The target is the membrane-bound lysozyme inhibitor of C-type lysozyme from Cupriavidus necator. The site is a set of strands and adjoining loops, engaged by an antibody Fv.

Target sequence: CAAAHAARAPGIDGVRFPDVRAVRYQCDGGKTLSVRYFNSPDNQAAVFRIDGKPVLAVSTVSASGARYAGGRYEWWTKGEEGTLRDLMQAENAAPALANCQAKP

Starting Fv: VH: EVQLVQSGAEVKKPGESLKISCKGSGYTFTNYLLGWVRQMPGKGLEWMGYIFTEYDVKRYSEKFKVQVTISADKSISTAYLQWSSLKASDTAMYYCARDPSSNKGYDNTAVWGQGTLVTVSS VL: DIVMTQTPLSLSVTPGQPASISCRSSQSLVNHRGISYLHWYLQKPGQSPQLLIYEASNRASGVPDRFSGSGSGTDFTLKISRVEAEDVGVYYCMQEFKSPYTFGQGTKVEIK

The two are predicted to dock like this:
Amino acid sequence: CAAAHAARAPGIDGVRFPDVRAVRYQCDGGKTLSVRYFNSPDNQAAVFRIDGKPVLAVSTVSASGARYAGGRYEWWTKGEEGTLRDLMQAENAAPALANCQAKP
Amino acid sequence: EVQLVQSGAEVKKPGESLKISCKGSGYTFTNYLLGWVRQMPGKGLEWMGYIFTEYDVKRYSEKFKVQVTISADKSISTAYLQWSSLKASDTAMYYCARDPSSNKGYDNTAVWGQGTLVTVSS
Amino acid sequence: DIVMTQTPLSLSVTPGQPASISCRSSQSLVNHRGISYLHWYLQKPGQSPQLLIYEASNRASGVPDRFSGSGSGTDFTLKISRVEAEDVGVYYCMQEFKSPYTFGQGTKVEIK
Repeated sequence: CAAAHAARAPGIDGVRFPDVRAVRYQCDGGKTLSVRYFNSPDNQAAVFRIDGKPVLAVSTVSASGARYAGGRYEWWTKGEEGTLRDLMQAENAAPALANCQAKP
Repeated sequence: EVQLVQSGAEVKKPGESLKISCKGSGYTFTNYLLGWVRQMPGKGLEWMGYIFTEYDVKRYSEKFKVQVTISADKSISTAYLQWSSLKASDTAMYYCARDPSSNKGYDNTAVWGQGTLVTVSS
Repeated sequence: DIVMTQTPLSLSVTPGQPASISCRSSQSLVNHRGISYLHWYLQKPGQSPQLLIYEASNRASGVPDRFSGSGSGTDFTLKISRVEAEDVGVYYCMQEFKSPYTFGQGTKVEIK
């Protein structure tokens, strides 16, 4: 029979993400960022593109908001707000994307 | 014990400057947003803005952003609210507050300072 | 700005009776993880506000179980199953979803 490819939750080896959401952000300097969030009860991840290249960032500890780290980048978000840091820059360097706000 | 301790009451005249403080203890100061809230006499609560020193983020309510400056000194776990030129309409109680955390392993309680009464009159 | 509308603005309650306070936001408060960034505070006379409920339905540490929160999205409710004398004060809902963060007008609860 022609096998219909049933969509299933995206995942990495046994870790499944049944809840996927997309948010587009407008940031300072006319910059934008589109983030896809992958959620499960115990695991959360985010995927976004920097200079056309995908970054996979996994949730790490954070008291306020949510922090995602991957490669050289760290994405922090709370509610509709976010900030992207480049961890290869000096500690007090300006964020790579500042004052990001979710768009409808 | 998580505490926010604010500087004492102030009596000032219009046109004077003022900087009030909020010192956090019992938690990692940089891990939480710290907000400032105004309560005018007999009125409700108004959010003024926050500072989040982990990411050097500040946000202001538009109503307050030209009137006050929010800052912090993370080496002493202290946030500040500052006016360059007070007006009589700035008479109010000012609170600092730490946001709650939804994340496992963290204290999820919001904590408020005791308040700083600022009175501005001729 | 997200407008938070509380009803009623004032309640007079016989001790031991239930009370219910509604909070409506002008837009959804649900974030990318499905969490509603809606909190309930009580300001007792002469005191700083204290957290009762965070993220719509979670009771803060030390808060009696007679307090409960419900709702998601735009419509939220705080319930007190049996009002006690110590529960008097002004109740506020607050959103932390979008800057500027905003409070409802407050609901004054008194014992009659």

Binder residues carry H: or L: for the heavy or light chain, and target residues have no prefix; numbering is sequential along each chain. All structures and binding outcomes here are computed predictions, and none has been measured. Each mutant is built on and compared with the reference, the best design so far, initially the starting Fv.

## Mutant 1

H:L33→I + H:Y106→L alters a CDR-H1 leucine against W76 and K78 and a CDR-H3 tyrosine along V61, S62 and A63. The modelled interaction is essentially unchanged, and the reference stays. Isoleucine preserves the old contacts, while H:L106 reaches only A63, suggesting that full coverage of this loop is dispensable.

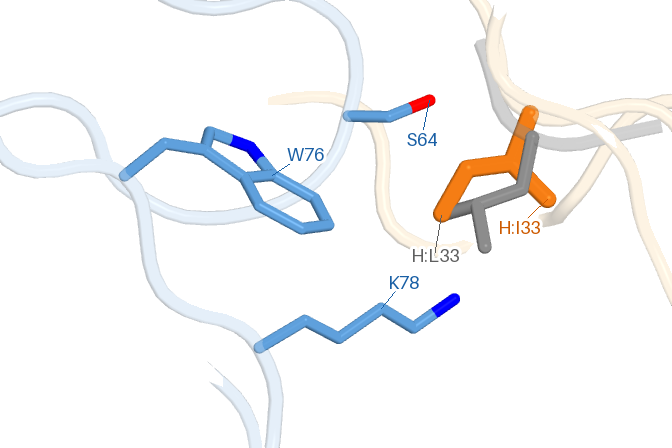
H:L33→I beside S64, W76 and K78, with the old side chain gray, the new one orange and target residues blue. Dashes in these pictures mark polar contacts in a single prediction; a bond that most other predictions lack is treated as absent in the text.

## Mutant 2

In H:D99→P + H:Y106→F + L:F97→I, the original aspartate bonds to S64 and K78, the tyrosine covers V61–A63, and the phenylalanine meets G79 and E80. Predicted strength holds level, so nothing is kept. Proline loses both bonds, H:F106 covers the same residues, and L:I97 retains a backbone hydrogen bond to E80. The contacts do not explain why losing a salt bridge is tolerated.

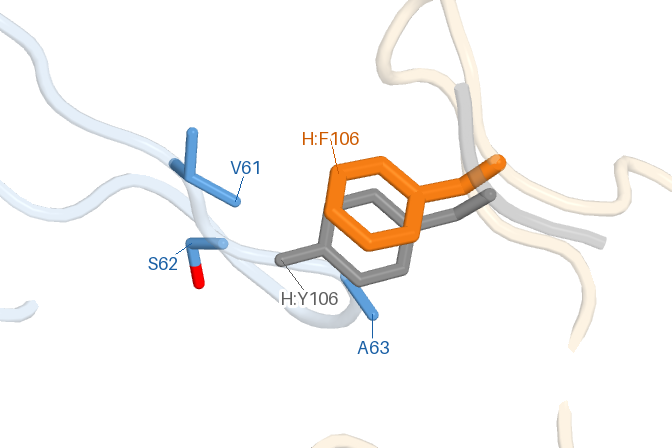
H:Y106→F beside V61, S62 and A63.

## Mutant 3

H:Y106→Q + L:S99→K replaces the same tyrosine and a serine hydrogen-bonded to E81. With no clear shift in the modelled interaction, the reference stands. Glutamine still touches S62 and A63, while lysine gives up E81, whose heavy-chain partners may suffice.

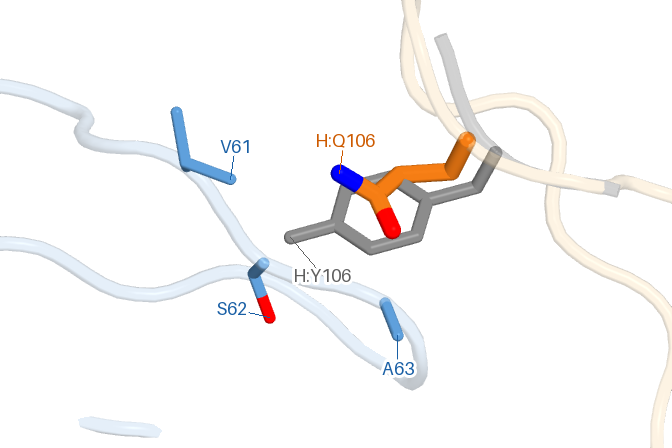
H:Y106→Q with V61, S62 and A63.

## Mutant 4

H:V57→I + H:N103→D + H:Y106→F changes a valine against T83, an asparagine bonded to the backbone of S62 and G65, and the tyrosine over V61–A63. The modelled interaction gets stronger, and all three swaps enter the reference. H:I57 rests on W76, H:D103 keeps the S62 bond, and H:F106 preserves the ring's contacts. Hydrophobic packing on W76 may help, but no swap is isolated.

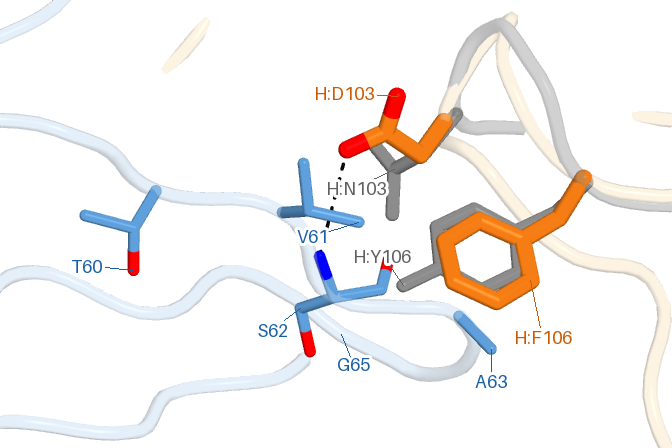
H:Y106→F and H:N103→D near T60–A63 and G65.

## Mutant 5

H:Y55→M + H:R59→T acts on CDR-H2, where the tyrosine hydrogen-bonds to E74 and lies against W76 and R85, and the arginine bonds to E81 and N99. The pair weakens the modelled interaction and is dropped. Methionine contacts W76, T83 and R85 but loses E74, and threonine makes no lasting contact. Either loss of polar partners could be responsible.

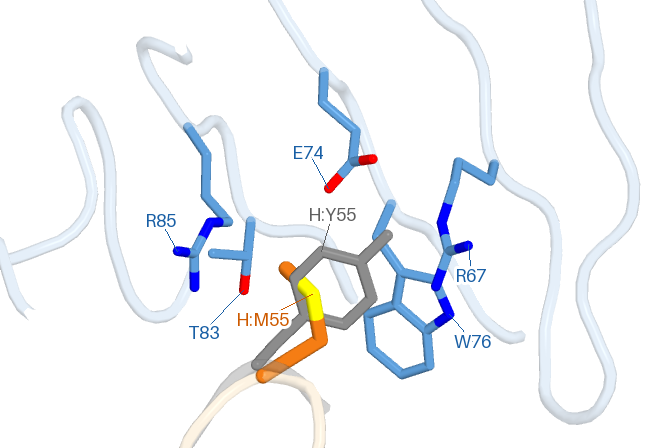
H:Y55→M among R67, E74, W76, T83 and R85.

## Mutant 6

H:N31→F + H:S102→L + L:E96→Y replaces an asparagine whose backbone bonds to S64, a serine grazing A63 and G65, and a glutamate salt-bridged to K78. The modelled interaction becomes far weaker, leaving the reference in place. The S64 bond survives and leucine adds loop contacts, but tyrosine touches K78 without balancing its charge. That loss is a plausible cause, although added bulk at any of the positions could contribute.

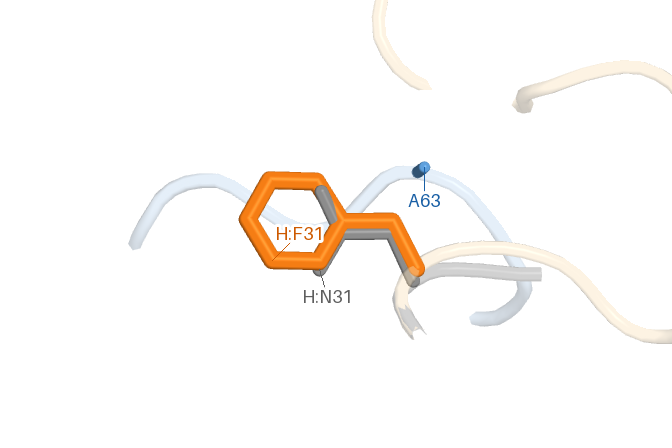
H:N31→F near A63.

## Mutant 7

L:Q27→N + L:F97→N + L:K98→Y involves a glutamine skimming E80, a phenylalanine against G79 and E80, and a lysine against E80. Computed strength is much the same, and the swaps are left behind. L:N27 loses contact, but L:N97 keeps the backbone bond to E80 and L:Y98 lies against that residue. Side-chain identity seems to matter little here.

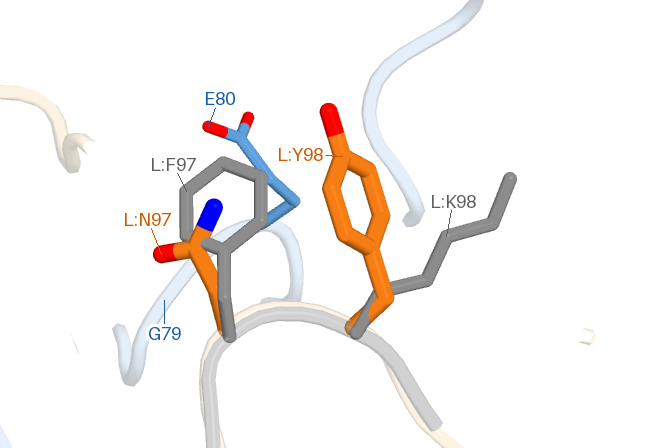
L:F97→N and L:K98→Y beside G79 and E80.

## Mutant 8

H:Y55→Q + L:E96→W exchanges the tyrosine bonded to E74 and the glutamate paired with K78. The result is a weaker modelled interaction, so neither is retained. Glutamine touches W76 and bonds to R85 but loses E74, while tryptophan only brushes K78. This echoes mutants 5 and 6, suggesting that one or both original residues matter.

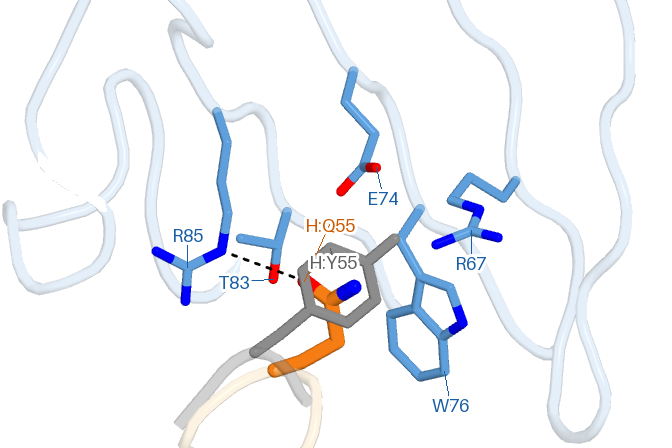
H:Y55→Q among R67, E74, W76, T83 and R85.

## Mutant 9

H:F52→P + H:D99→Y + L:N31→Q alters a ring against S64 and W76, the aspartate bonded to S64 and K78, and an asparagine just reaching R21. The modelled interaction weakens sharply, and the reference is retained. Glutamine gains bonds to R21, T77 and G79, but proline loses contact, tyrosine forms no salt bridge, and CDR-H1 loses its S64 hydrogen bonds. Since mutant 2 tolerates removal of H:D99, the missing ring, the H:52 proline or tyrosine's bulk seems a likelier cause than charge alone.

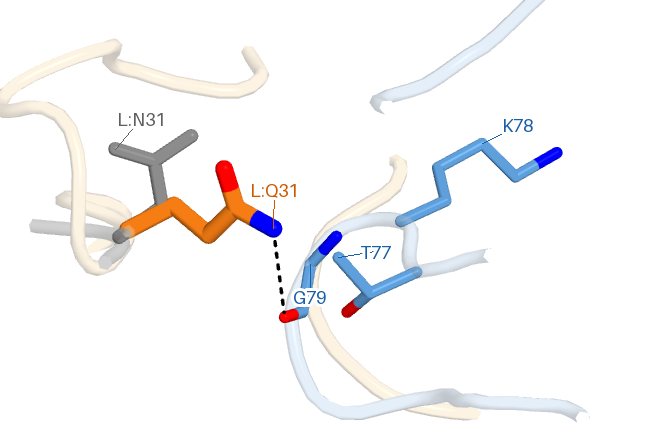
L:N31→Q near T77, K78 and G79.

## Mutant 10

H:G105→Y + L:N31→D replaces a glycine with no stable target contact and the asparagine near R21. Together they strengthen the modelled interaction and are carried forward. H:Y105 lies against V61, and L:D31 hydrogen-bonds to R21 through its backbone. Added nonpolar contact and a negative charge near arginine could each contribute.

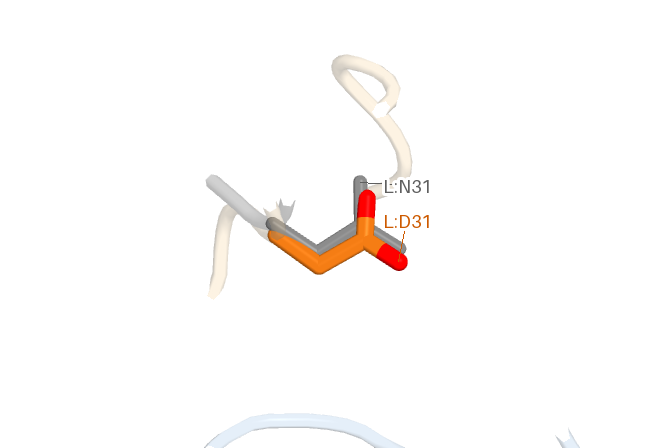
L:N31→D, with no target residue close enough to be drawn.

## Mutant 11

L:Y37→G removes a CDR-L1 ring lying against K78 and G79. The modelled interaction is about as strong as before, and tyrosine stays. Glycine makes no lasting contact, but L:H32 gains contacts with Y68 and T77, possibly offsetting the loss.

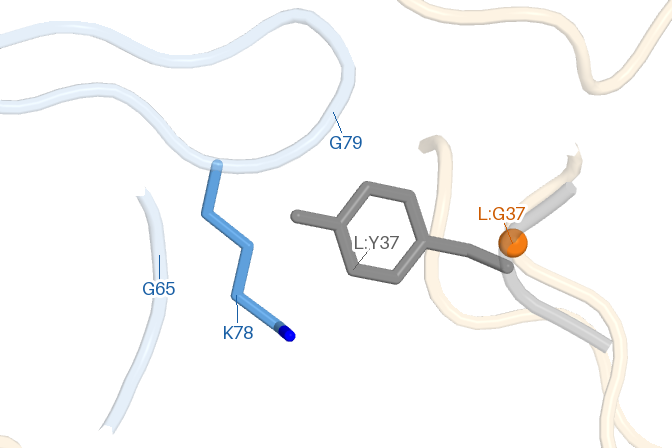
L:Y37→G near G65, K78 and G79.

## Mutant 12

H:D103→Y replaces an aspartate that now touches V61 and S62 and bonds to the S62 backbone. Little changes in predicted strength, so the reference holds. The new ring meets V61 while H:Y105 loses it, apparently trading one contact for another.

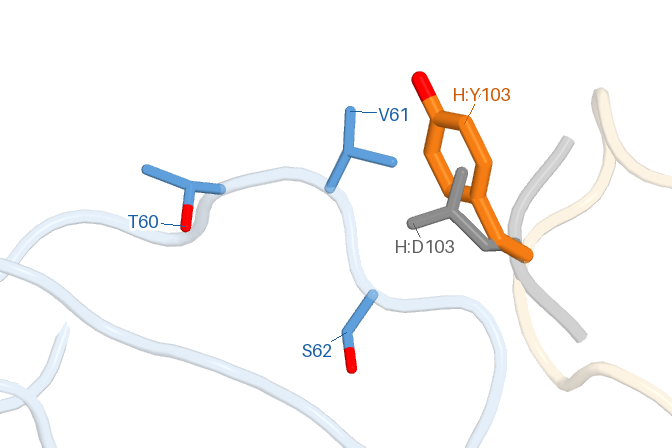
H:D103→Y beside T60, V61 and S62.

## Mutant 13

H:E54→K + H:D103→N + H:F106→K changes a glutamate salt-bridged to R67 and R85, though close to acidic E74, and two residues along V61–A63. The modelled interaction remains comparable, and none is adopted. All three replacements make marginal contact at most. Relief of repulsion from E74 and a new salt bridge between L:K98 and E80 may compensate, but the contacts offer no firm explanation.

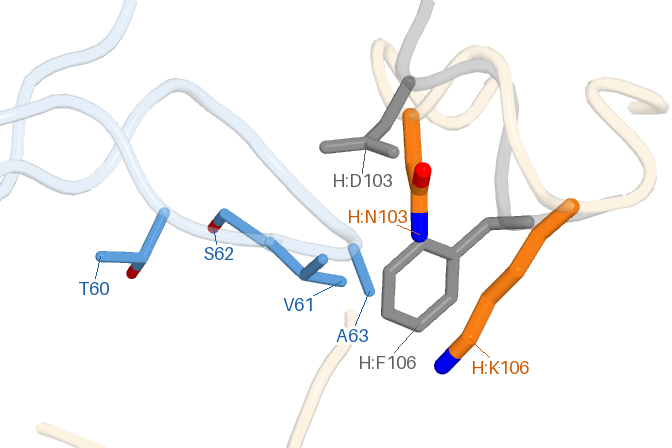
H:D103→N and H:F106→K near T60–A63.

## Mutant 14

L:Y37→L puts a branched aliphatic side chain in place of the ring against K78 and G79. The modelled interaction gets stronger, making this the reference. Leucine itself only grazes G79, while H:F52 gains packing with S64, H:Y55 with T83, and L:H32 with Y68. Because glycine brings no predicted gain, a medium-sized side chain may let neighbours settle while still supporting the loop.

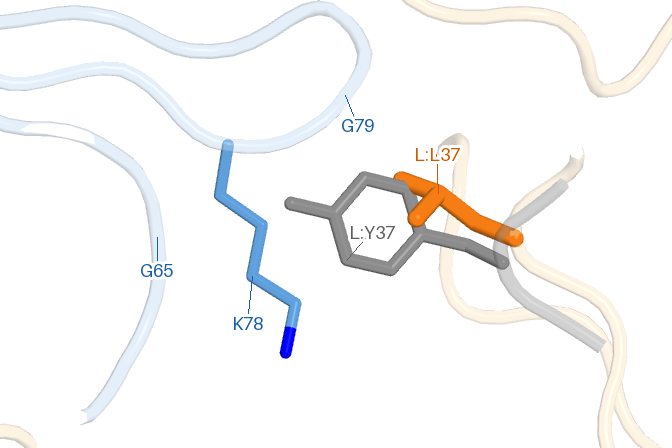
L:Y37→L near G65, K78 and G79.

## What the predictions favor

Mutant 14 is the best design overall, with a far stronger modelled interaction than the start. It carries H:V57→I + H:N103→D + H:G105→Y + H:Y106→F + L:N31→D + L:Y37→L.

Final Fv: VH: EVQLVQSGAEVKKPGESLKISCKGSGYTFTNYLLGWVRQMPGKGLEWMGYIFTEYDIKRYSEKFKVQVTISADKSISTAYLQWSSLKASDTAMYYCARDPSSDKYFDNTAVWGQGTLVTVSS VL: DIVMTQTPLSLSVTPGQPASISCRSSQSLVDHRGISLLHWYLQKPGQSPQLLIYEASNRASGVPDRFSGSGSGTDFTLKISRVEAEDVGVYYCMQEFKSPYTFGQGTKVEIK

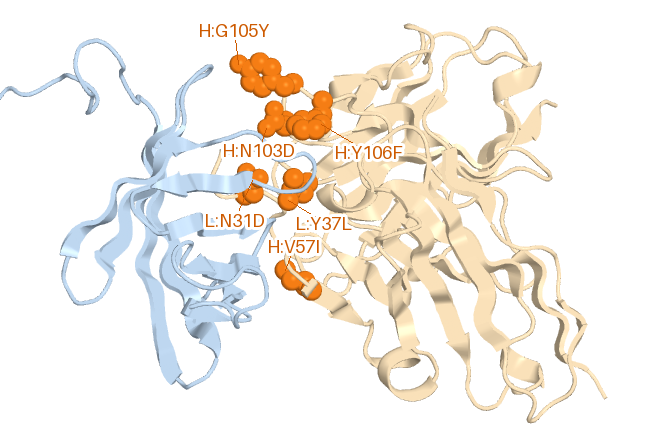
The final complex, with the target pale blue, the binder pale orange and side chains that differ from the start as orange spheres.

The predictions favor hydrophobic side chains around W76, supplied by H:L33, H:F52, H:Y55 and H:I57, with polar partners for the surrounding charges. Tyrosine at H:55 combines packing with hydrogen bonds to R67 and E74, acidic L:E96 pairs with K78, and basic H:R59 pairs with E81. Along V61–S64, the favored design combines CDR-H1 backbone bonds with H:D103 and aromatic rings at H:105 and H:106, although H:103 and H:106 accept varied replacements. In CDR-L1 it has aspartate at L:31 and leucine at L:37, the only swap to show a predicted gain on its own.

The predictions disfavor combinations that put a large aromatic at L:96, strip the ring from H:55, shorten H:R59, or pair proline at H:52 with tyrosine at H:99. Each of these warnings comes from mutants with several swaps, so the share of any one position remains uncertain.